# Notebook: a nanobody against an SDR family oxidoreductase

The target is a bacterial SDR family NAD(P)-dependent oxidoreductase, and the binder is a nanobody. Residues are numbered sequentially along each chain as shown.

Target sequence: MFTSIAGRAVVVTGGSRGIGKGIAAVFACNGARVLITGRSEQDLAATAEELGVSYLAADVASKADCQLVAGCAADRLGGIDVLCANAGIFPDTRLADITEEDIDHVLGTNLKVTILSVQACLPLLARSGRGRVILTSSITGPITGYPGWTHYGASKAGQLGFMLPESPEAVS

Starting nanobody: EVQLVESGGGLVQAGGSLRLSCAASGSISSISSMGWYRQAPGKQRVVVASITDDGSTHYSNSVKGRFTISRDNAKNTVYLQMNSLKPEDTAVYYCWLYDDDGDHYWGQGTQVTVSS

Modelled complex:
Amino acid sequence: MFTSIAGRAVVVTGGSRGIGKGIAAVFACNGARVLITGRSEQDLAATAEELGVSYLAADVASKADCQLVAGCAADRLGGIDVLCANAGIFPDTRLADITEEDIDHVLGTNLKVTILSVQACLPLLARSGRGRVILTSSITGPITGYPGWTHYGASKAGQLGFMLPESPEAVS
Amino acid sequence: EVQLVESGGGLVQAGGSLRLSCAASGSISSISSMGWYRQAPGKQRVVVASITDDGSTHYSNSVKGRFTISRDNAKNTVYLQMNSLKPEDTAVYYCWLYDDDGDHYWGQGTQVTVSS
């Protein structure tokens, strides 16, 4: 069963460039109401104008900023049906030169921003009644939802599975 | 039923300072975070600064080092000390509050105008 995305409220973290921008473009092209976030207001404004979407410059490594992102989505989009937790850092160091400490930092940071984003948006995803979380990595690209878990999907490798925020136990 | 009231805005010369305050009143659940965002004419809202219930702060890069956020938990009030103001800081500044129930509240906004 295909779920229509027209009119859905979608938040894409790290949505001004790369994979996140691509995700935002696909949702917007299919009629979703999209909010993109990131740290560069200039990049966000340019992408938002190009795609016809809303933006909020915010740092999702900040708990309070994640909460503001959720509030902005509630205000401008009417809620959250889909959270694409795409934001993260990628090492700027060549693969051959990456230290173990660099790897630990990247993985730790990327998990933190994912957890904080999901945590802040969870009440709105639960209120949606059909909320979904899509997790991406800078290496693997977006992963579609799994129907048995709110329209199916697979989690990105070695990370959280595709979340099922529609569970009555999670909402209550 | 929760009200947020901003004060302290106004007109100031470049290089000057202002202190914004925002008091929350009404039936307030536990507050998780408070903060400020601003909206310049023709632009969308952007985060300025935020502070959590444990005192952790965050600032946008454009205000880091010039602005300081603080809160008085006894008064449910958040403050924004704005120093070294620039014309690009001209905006309506909105207070916001996020509670532990996941509800957001916004103030009416206070105008800050920085003349060159």
């Amino acid at each position: 069963m295909f779920t229509s995305i027209a009119g859905r409220a979608v938040v894409v973290t790290g949505g001004s460039r790369g994979i996140g921008k691509g995700i935002a473009a696909v949702f917007a092209c299919n009629g979703a109401r999209v909010l993109i976030t990131g740290r560069s207001e200039q990049d966000l404004a340019a992408t938002a104008e190009e795609l016809g979407v809303s933006y909020l410059a915010a740092d999702v490594a900040s708990k309070a900023d994640c909460q503001l992102v959720a509030g902005c989505a509630a205000d401008r989009l009417g809620g959250i049906d889909v959270l694409c937790a795409n934001a993260g850092i990628f090492p700027d160091t060549r693969l051959a030169d990456i230290t173990e400490e660099d790897i630990d930092h990247v993985l730790g940071t990327n998990l933190k921003v994912t957890i904080l984003s999901v945590q802040a948006c969870l009440p709105l995803l639960a209120r949606s009644g059909r909320g979904r979380v899509i997790l991406t990595s800078s290496i693997t690209g977006p992963i579609t939802g799994y129907p048995g878990w709110t329209h199916y999907g697979a989690s990105k490798a070695g990370q959280l599975g595709f979340m099922l925020p529609e569970s009555p136990e999670a909402v209550s | 039923e929760v009200q947020l009231v901003e004060s302290g805005g106004g007109l100031v010369q470049a290089g000057g300072s202002l202190r914004l305050s925002c008091a929350a009143s009404g039936s307030i659940s536990s507050i998780s975070s408070m903060g400020w965002y601003r909206q310049a004419p023709g632009k969308q809202r952007v985060v300025v600064a935020s502070i959590t219930d444990d005192g952790s702060t965050h600032y946008s890069n454009s205000v880091k080092g010039r602005f300081t956020i603080s809160r008085d938990n006894a008064k449910n009030t958040v403050y924004l000390q704005m120093n070294s103001l620039k014309p690009e800081d001209t905006a309506v500044y909105y207070c916001w509050l996020y509670d532990d129930d996941g509800d957001h509240y916004w103030g009416q906004g206070t105008q800050v105008t920085v003349s060159s």

Every structure and every binding outcome below is computed, not measured at the bench.

## CDR3 near Gln67 and Arg127

Round 1. Tyr98→Glu, in CDR3, is predicted to be favorable for binding, and it is carried forward. In the starting design, Tyr98 lies against the target's Gln67 and its side chain hydrogen-bonds to the backbone of the target's Ala120. Glu98 gives that up and keeps only slight contact with Gln67, Ala70 and Gly71. The whole modelled pose shifts as well. In CDR2, the binder's Asp53 and Asp54 now both form salt bridges with the target's Lys63, while Ser33 loses its contacts with Ala64 and Gln67, and Gln44 loses a hydrogen bond to the backbone of Tyr55. Glu98's own contacts don't account for the gain; the new pairs of opposite charge at Lys63 may contribute.

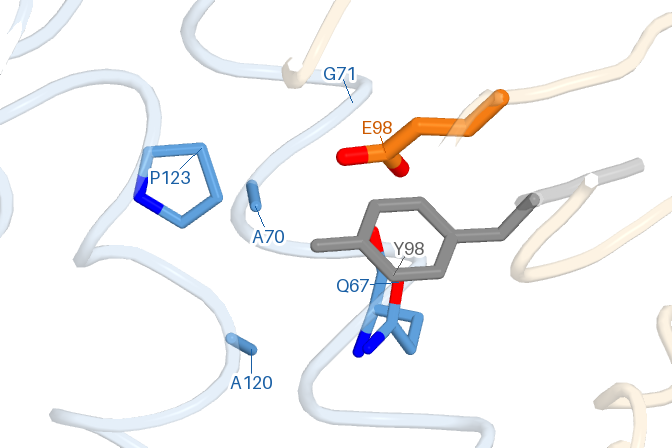
Tyr98→Glu in close-up, with the old side chain gray, the new one orange, and the target's Gln67, Ala70, Gly71, Ala120 and Pro123 blue. In every panel, a dashed line is a polar contact in that particular model; the text goes by what most predictions agree on, which may be fewer bonds.

Round 2. Per the model, Asp103→Leu, further along CDR3, probably impairs recognition of the target, so the running best stays as it was. Asp103 forms a salt bridge with the target's Arg127. Leu103 still rests against Arg127, but it has no charge to offer. The likely reason is that lost charge pair: contact with a greasy side chain doesn't seem to replace it.

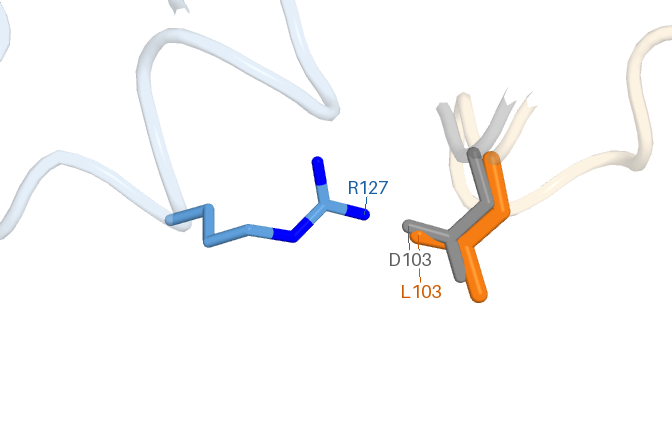
Asp103→Leu in close-up, with the target's Arg127.

## CDR2 beside Lys63 and Ala64

Round 3. Grafting Ser56→Asp onto the running best is predicted to loosen its grip on the target, and the swap is dropped. Ser56, in CDR2, sits against the target's Ala64 and hydrogen-bonds to its backbone. Asp56 keeps both contacts and adds hydrogen bonds to the side chain of Ser62 and the backbone of Lys63. On paper that is a richer set of contacts. Elsewhere, the binder's Ser32 loses its hydrogen bond to Gln67 and Asp54 no longer lies against Lys63, while Arg45 and Val47 pick up contacts with Arg76 and Leu56. The contacts don't settle why the balance comes out worse, though they do show that more hydrogen bonds need not mean a better predicted binder.

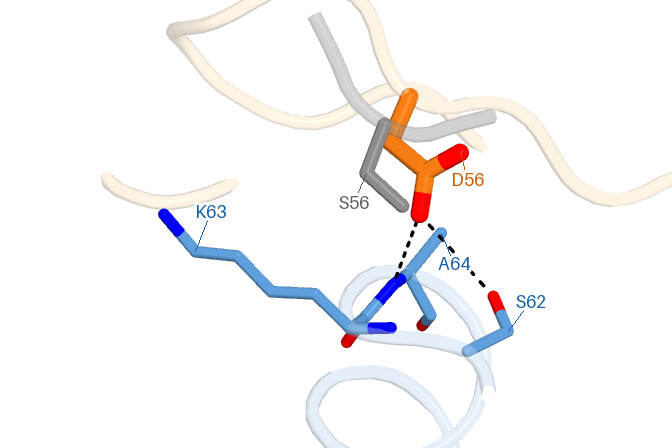
Ser56→Asp in close-up, with the target's Ser62, Lys63 and Ala64.

Round 4 pairs two swaps, Thr57→Ile in CDR2 and Asp101→Leu in CDR3. Seemingly, the double variant's predicted affinity for the target, compared with that of the running best, is higher, and both swaps are carried forward. Thr57 has only slight contact with the target's Ser62, Ala64 and Asp65; Ile57 has much the same with Ser62 and Ala64. Asp101 hydrogen-bonds to the target's Arg127 through its backbone, and Leu101 does too, since that bond doesn't depend on the side chain. The one new contact is made by the binder's Ser56, which now also rests against Lys63. These small changes hardly explain the gain, and since the swaps arrive together, neither can be given the credit.

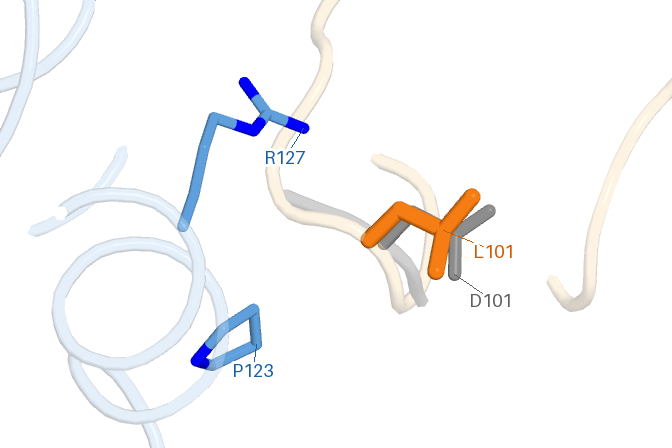
Asp101→Leu in close-up, with the target's Pro123 and Arg127.

## Along the CDR3 loop

Round 5. Glu98→Tyr, which puts the starting residue back at this CDR3 position, is predicted to be unfavorable for binding. The running best keeps Glu98. Tyr98 lies against the target's Ala70 and Leu124 and again hydrogen-bonds to the backbone of Ala120, where Glu98 has only slight contacts. The binder's Trp106 also gains contact with Asp75, while Ser56 loses its contact with Lys63. Counted by its own contacts, Tyr98 looks the better residue, yet Glu is preferred in both comparisons. The salt bridges to Lys63 are not among the losses here, so they can't be the whole of Glu98's advantage, and the contacts leave the rest unexplained.

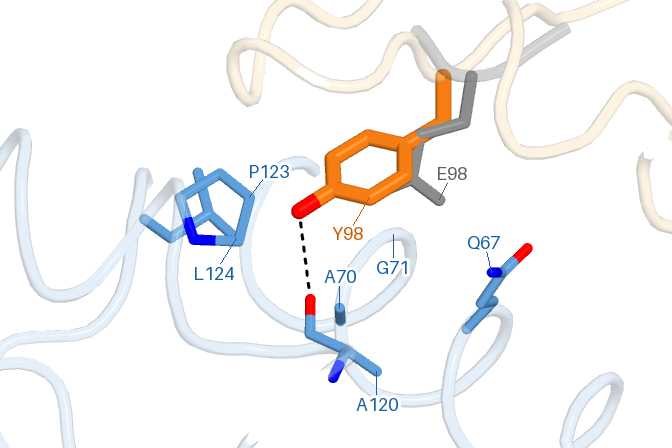
Glu98→Tyr in close-up, with the target's Gln67, Ala70, Gly71, Ala120, Pro123 and Leu124.

Round 6. Per the model, Gly102→Trp, in CDR3, probably impairs recognition of the target, and by a wide margin. The running best is unchanged. Gly102 sits lightly near the target's Ala74, Pro123, Leu124 and Arg127. With Trp102, the model can't place the binder with any confidence, so there are no new contacts to read. The probable reason is size: glycine has no side chain, and tryptophan has the largest of all.

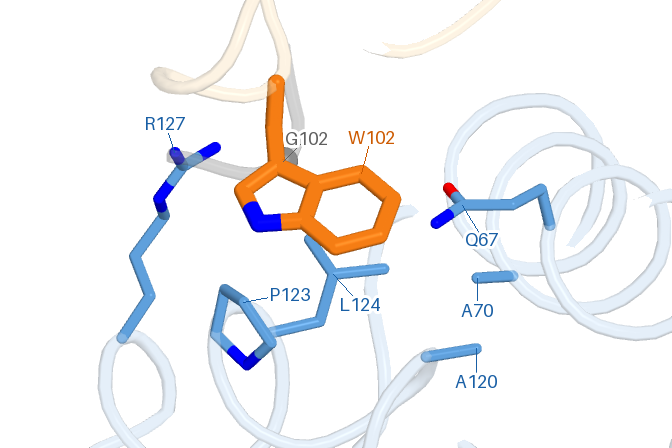
Gly102→Trp in close-up, with the target's Gln67, Ala70, Ala120, Pro123, Leu124 and Arg127.

Round 7. Grafting Asp100→Val onto the running best is predicted to leave its grip on the target about the same, and the swap is not kept. Asp100, also in CDR3, only grazes the target's Pro123, and Val100 does likewise. Trading a charged side chain for a greasy one probably matters little here because the residue has so little to do with the target in either form.

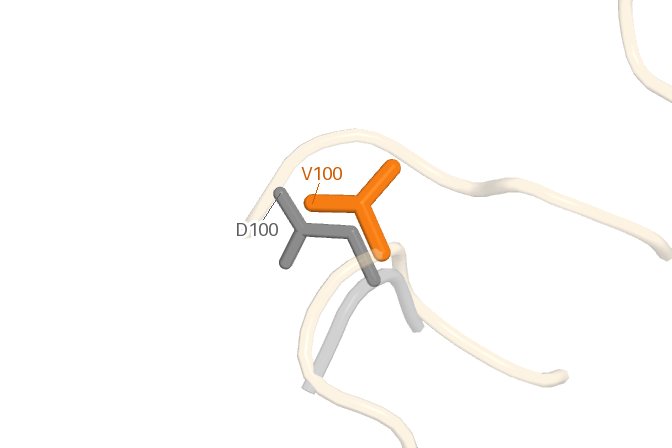
Asp100→Val in close-up, with no target residue close enough to be drawn.

Round 8. Seemingly, the Gly102→Leu variant's predicted affinity for the target, compared with that of the running best, is much lower. Gly102 stays. This time the model does place the new side chain, and Leu102 lies against the target's Pro123. That added greasy contact doesn't rescue the design. Leucine is much smaller than tryptophan, yet both fare very badly, which suggests that this spot has little room for a side chain of any bulk.

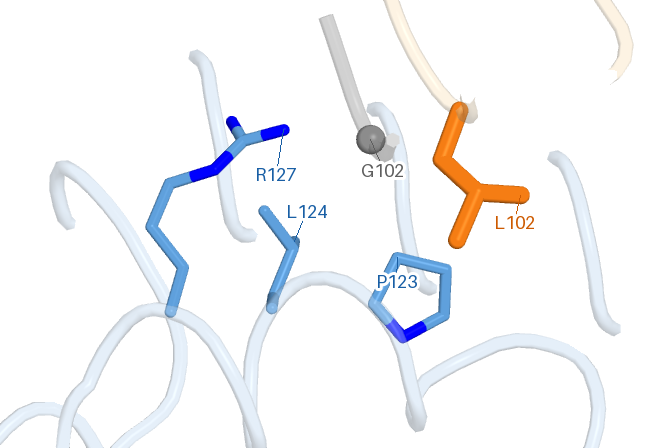
Gly102→Leu in close-up, with the target's Pro123, Leu124 and Arg127.

Round 9. His104→Asn, near the end of CDR3, is predicted to be favorable for binding, and it is carried forward. In the running best, His104 rests against the target's Ala74 and Asp75. Asn104 moves its contact to Gly71, where it also hydrogen-bonds to the backbone. A compact, polar side chain that can satisfy the backbone there is a plausible reason for the gain.

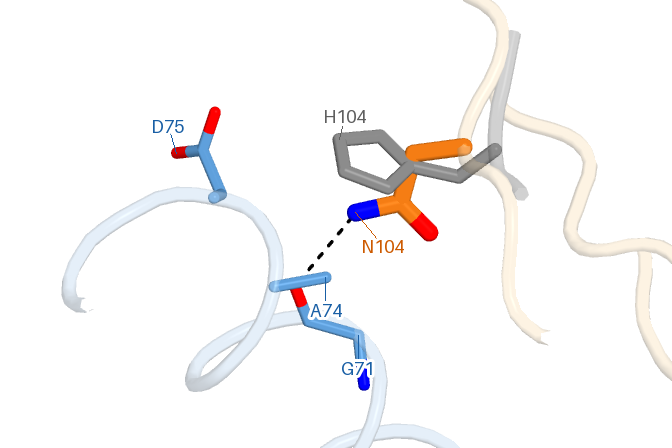
His104→Asn in close-up, with the target's Gly71, Ala74 and Asp75.

## CDR2 and CDR1 over the Lys63–Leu68 stretch

Round 10 pairs Ser50→Gly in CDR2 with Asp103→Gly in CDR3. Per the model, the double variant probably impairs recognition of the target, and neither swap is kept. Ser50 lies against the target's Leu68; Gly50 keeps only slight contact with Leu68 and Ala64. Asp103 loses its salt bridge with Arg127, and Gly103 scarcely meets that residue. Asn104 also loses its hydrogen bond to the backbone of Gly71. New contacts from the binder's Gln44, His58 and Trp96 don't make up the difference. The missing charge pair is a likely contributor, in line with Asp103→Leu, but the share due to Ser50→Gly can't be separated.

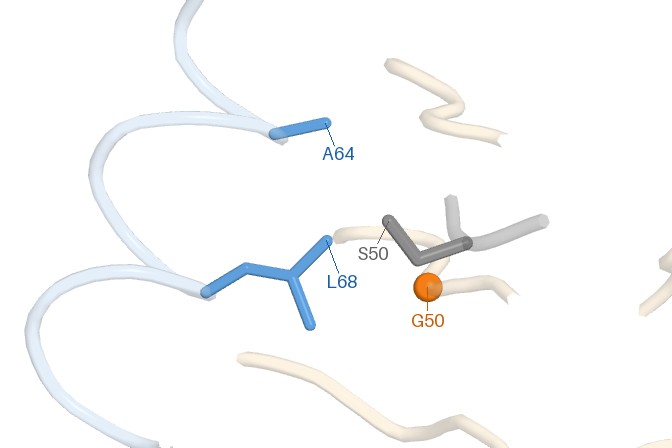
Ser50→Gly in close-up, with the target's Ala64 and Leu68.

Round 11. Grafting Ser50→Tyr onto the running best is predicted to loosen its grip on the target severely, so Ser50 remains. The small serine sits against the target's Leu68. With Tyr50, the model finds no placement it trusts. A large aromatic ring probably doesn't fit where serine does.

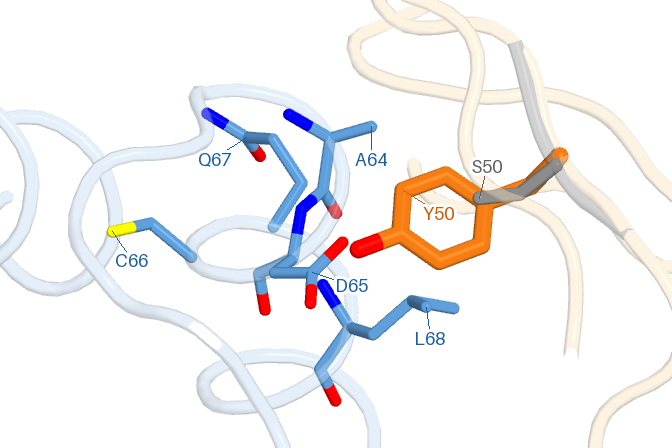
Ser50→Tyr in close-up, the variant laid onto the earlier design's pose, with the target's Ala64, Asp65, Cys66, Gln67 and Leu68.

Round 12. Seemingly, the Asp54→Thr variant's predicted affinity for the target, compared with that of the running best, is far lower. The swap is dropped. Asp54, in CDR2, lies against the target's Lys63 and forms a salt bridge with it. Thr54 is close in size but uncharged, and the model no longer settles on a reliable pose. Loss of the negative charge facing Lys63 is the likely cause.

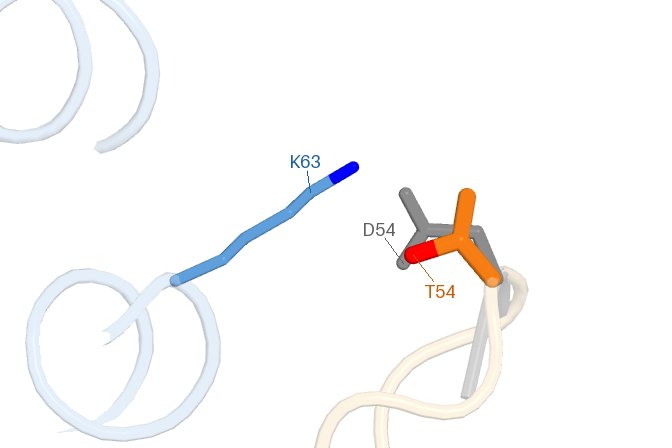
Asp54→Thr in close-up, the variant laid onto the earlier design's pose, with the target's Lys63.

Round 13. Ser32→Asp, in CDR1, is predicted to be neutral for binding, and the running best stays as it was. Ser32 has only slight contact with the target's Gln67, and so does Asp32. With so little contact either way, the added charge probably has nothing nearby to work on.

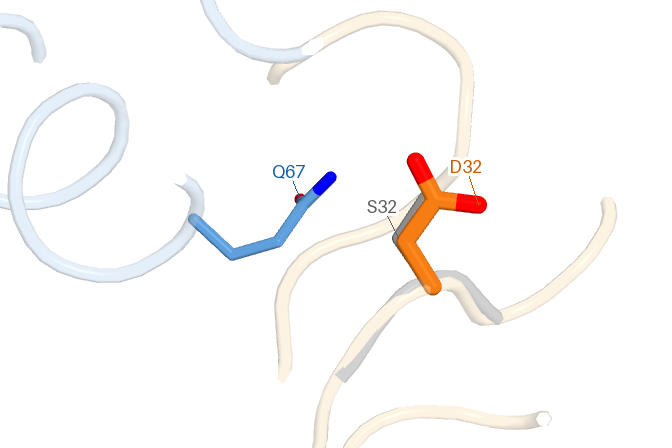
Ser32→Asp in close-up, with the target's Gln67.

## CDR3 at Arg127 and Gly71

Round 14. Per the model, Leu101→Trp, in CDR3, probably impairs recognition of the target, and Leu101 is kept. Both residues hydrogen-bond to the target's Arg127 through their backbone, and the binder's Ser32 even regains a hydrogen bond to Gln67. The contacts therefore don't explain the loss; the extra bulk of tryptophan may be awkward here, but nothing listed proves it.

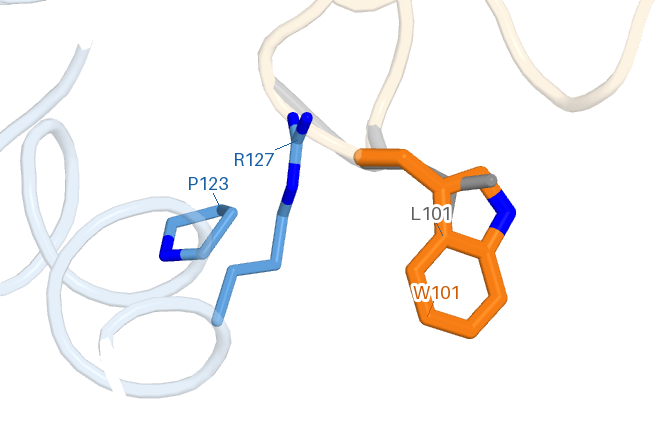
Leu101→Trp in close-up, with the target's Pro123 and Arg127.

Round 15. Grafting Asn104→Tyr onto the running best is predicted to loosen its grip on the target drastically, and the swap is dropped. Asn104 rests on the target's Gly71 and hydrogen-bonds to its backbone. With Tyr104, no dependable pose emerges. Tyrosine is larger than either asparagine or the original histidine, so crowding is the probable reason.

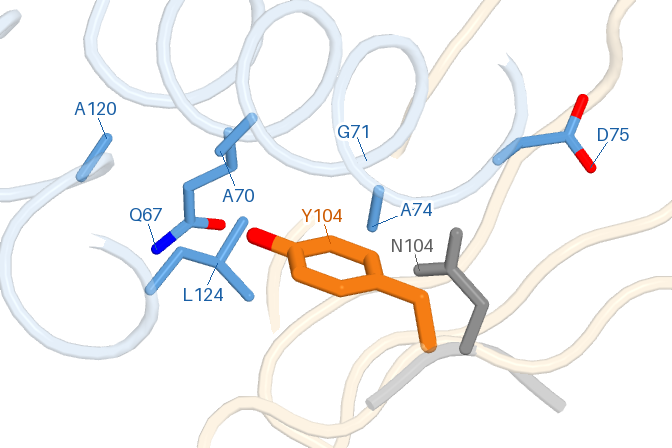
Asn104→Tyr in close-up, with the target's Gln67, Ala70, Gly71, Ala74, Asp75, Ala120 and Leu124.

## CDR2 at Lys63

Round 16 pairs Asp54→Ser with Ser56→Glu, both in CDR2. Seemingly, the double variant's predicted affinity for the target, compared with that of the running best, is far lower, and neither swap is kept. Asp54 holds its salt bridge with the target's Lys63, while Ser56 touches Lys63 and Ala64 and hydrogen-bonds to the backbone of Ala64. With both changed, the model can't place the binder reliably. Losing the charge at position 54 is a likely contributor, since Asp54→Thr alone does similar harm, but the part played by Glu56 stays open.

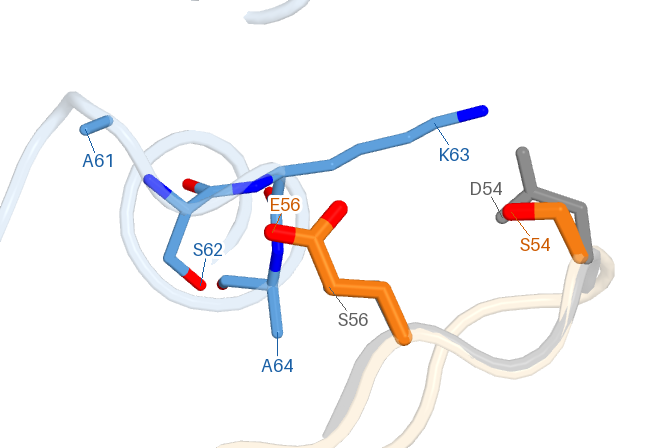
Asp54→Ser and Ser56→Glu in close-up, the variant laid onto the earlier design's pose, with the target's Ala61, Ser62, Lys63 and Ala64.

## The final complex

The overall best is the design from round 9. It carries Tyr98→Glu, Thr57→Ile, Asp101→Leu and His104→Asn, and it is predicted to bind far better than the start, with moderate confidence in the modelled interface.

Final nanobody: EVQLVESGGGLVQAGGSLRLSCAASGSISSISSMGWYRQAPGKQRVVVASITDDGSIHYSNSVKGRFTISRDNAKNTVYLQMNSLKPEDTAVYYCWLEDDLGDNYWGQGTQVTVSS

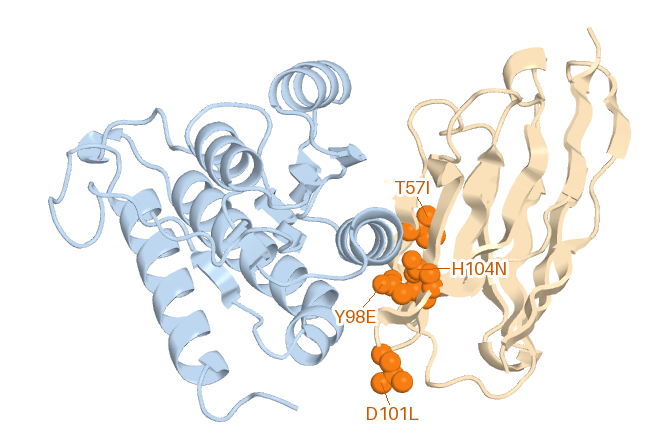
The whole final complex, with the target pale blue, the binder pale orange, and the side chains that differ from the start shown as orange spheres.

## What this target wants from a binder

The predictions favor negative charge in two places. In CDR2, Asp54 faces the target's Lys63, with Asp53 alongside, and uncharged replacements at 54 fare very badly, alone or in a pair. In CDR3, Asp103 pairs with Arg127, and both variants lacking that charge rank lower, though one of them also changes Ser50.

They favor small side chains where the loops run close to the target. Gly102 tolerates neither Leu nor Trp. Ser50, against Leu68, does not tolerate Tyr; whether Gly would serve there is unresolved. Ser56 suits the Ala64 backbone better than Asp does, and Glu has been tried only alongside another swap. At 104, a compact polar Asn that reaches the backbone of Gly71 is preferred to His, and strongly to Tyr.

Glu is preferred to Tyr at 98, for reasons the contacts don't show. Leu101 ranks above Trp, but its advantage over Asp is tied to Ile57. Positions 32 and 100 appear indifferent to the swaps tried. The framework's Tyr37 and Val47, which lie on Leu68, and Arg45, which pairs with Asp75, are untested, so keeping them is simply the cautious choice.

What to avoid, on these predictions, is bulk in the tight spots of CDR2 and CDR3, the loss of acids facing Lys63 and Arg127, and the assumption that a longer list of contacts means a better binder.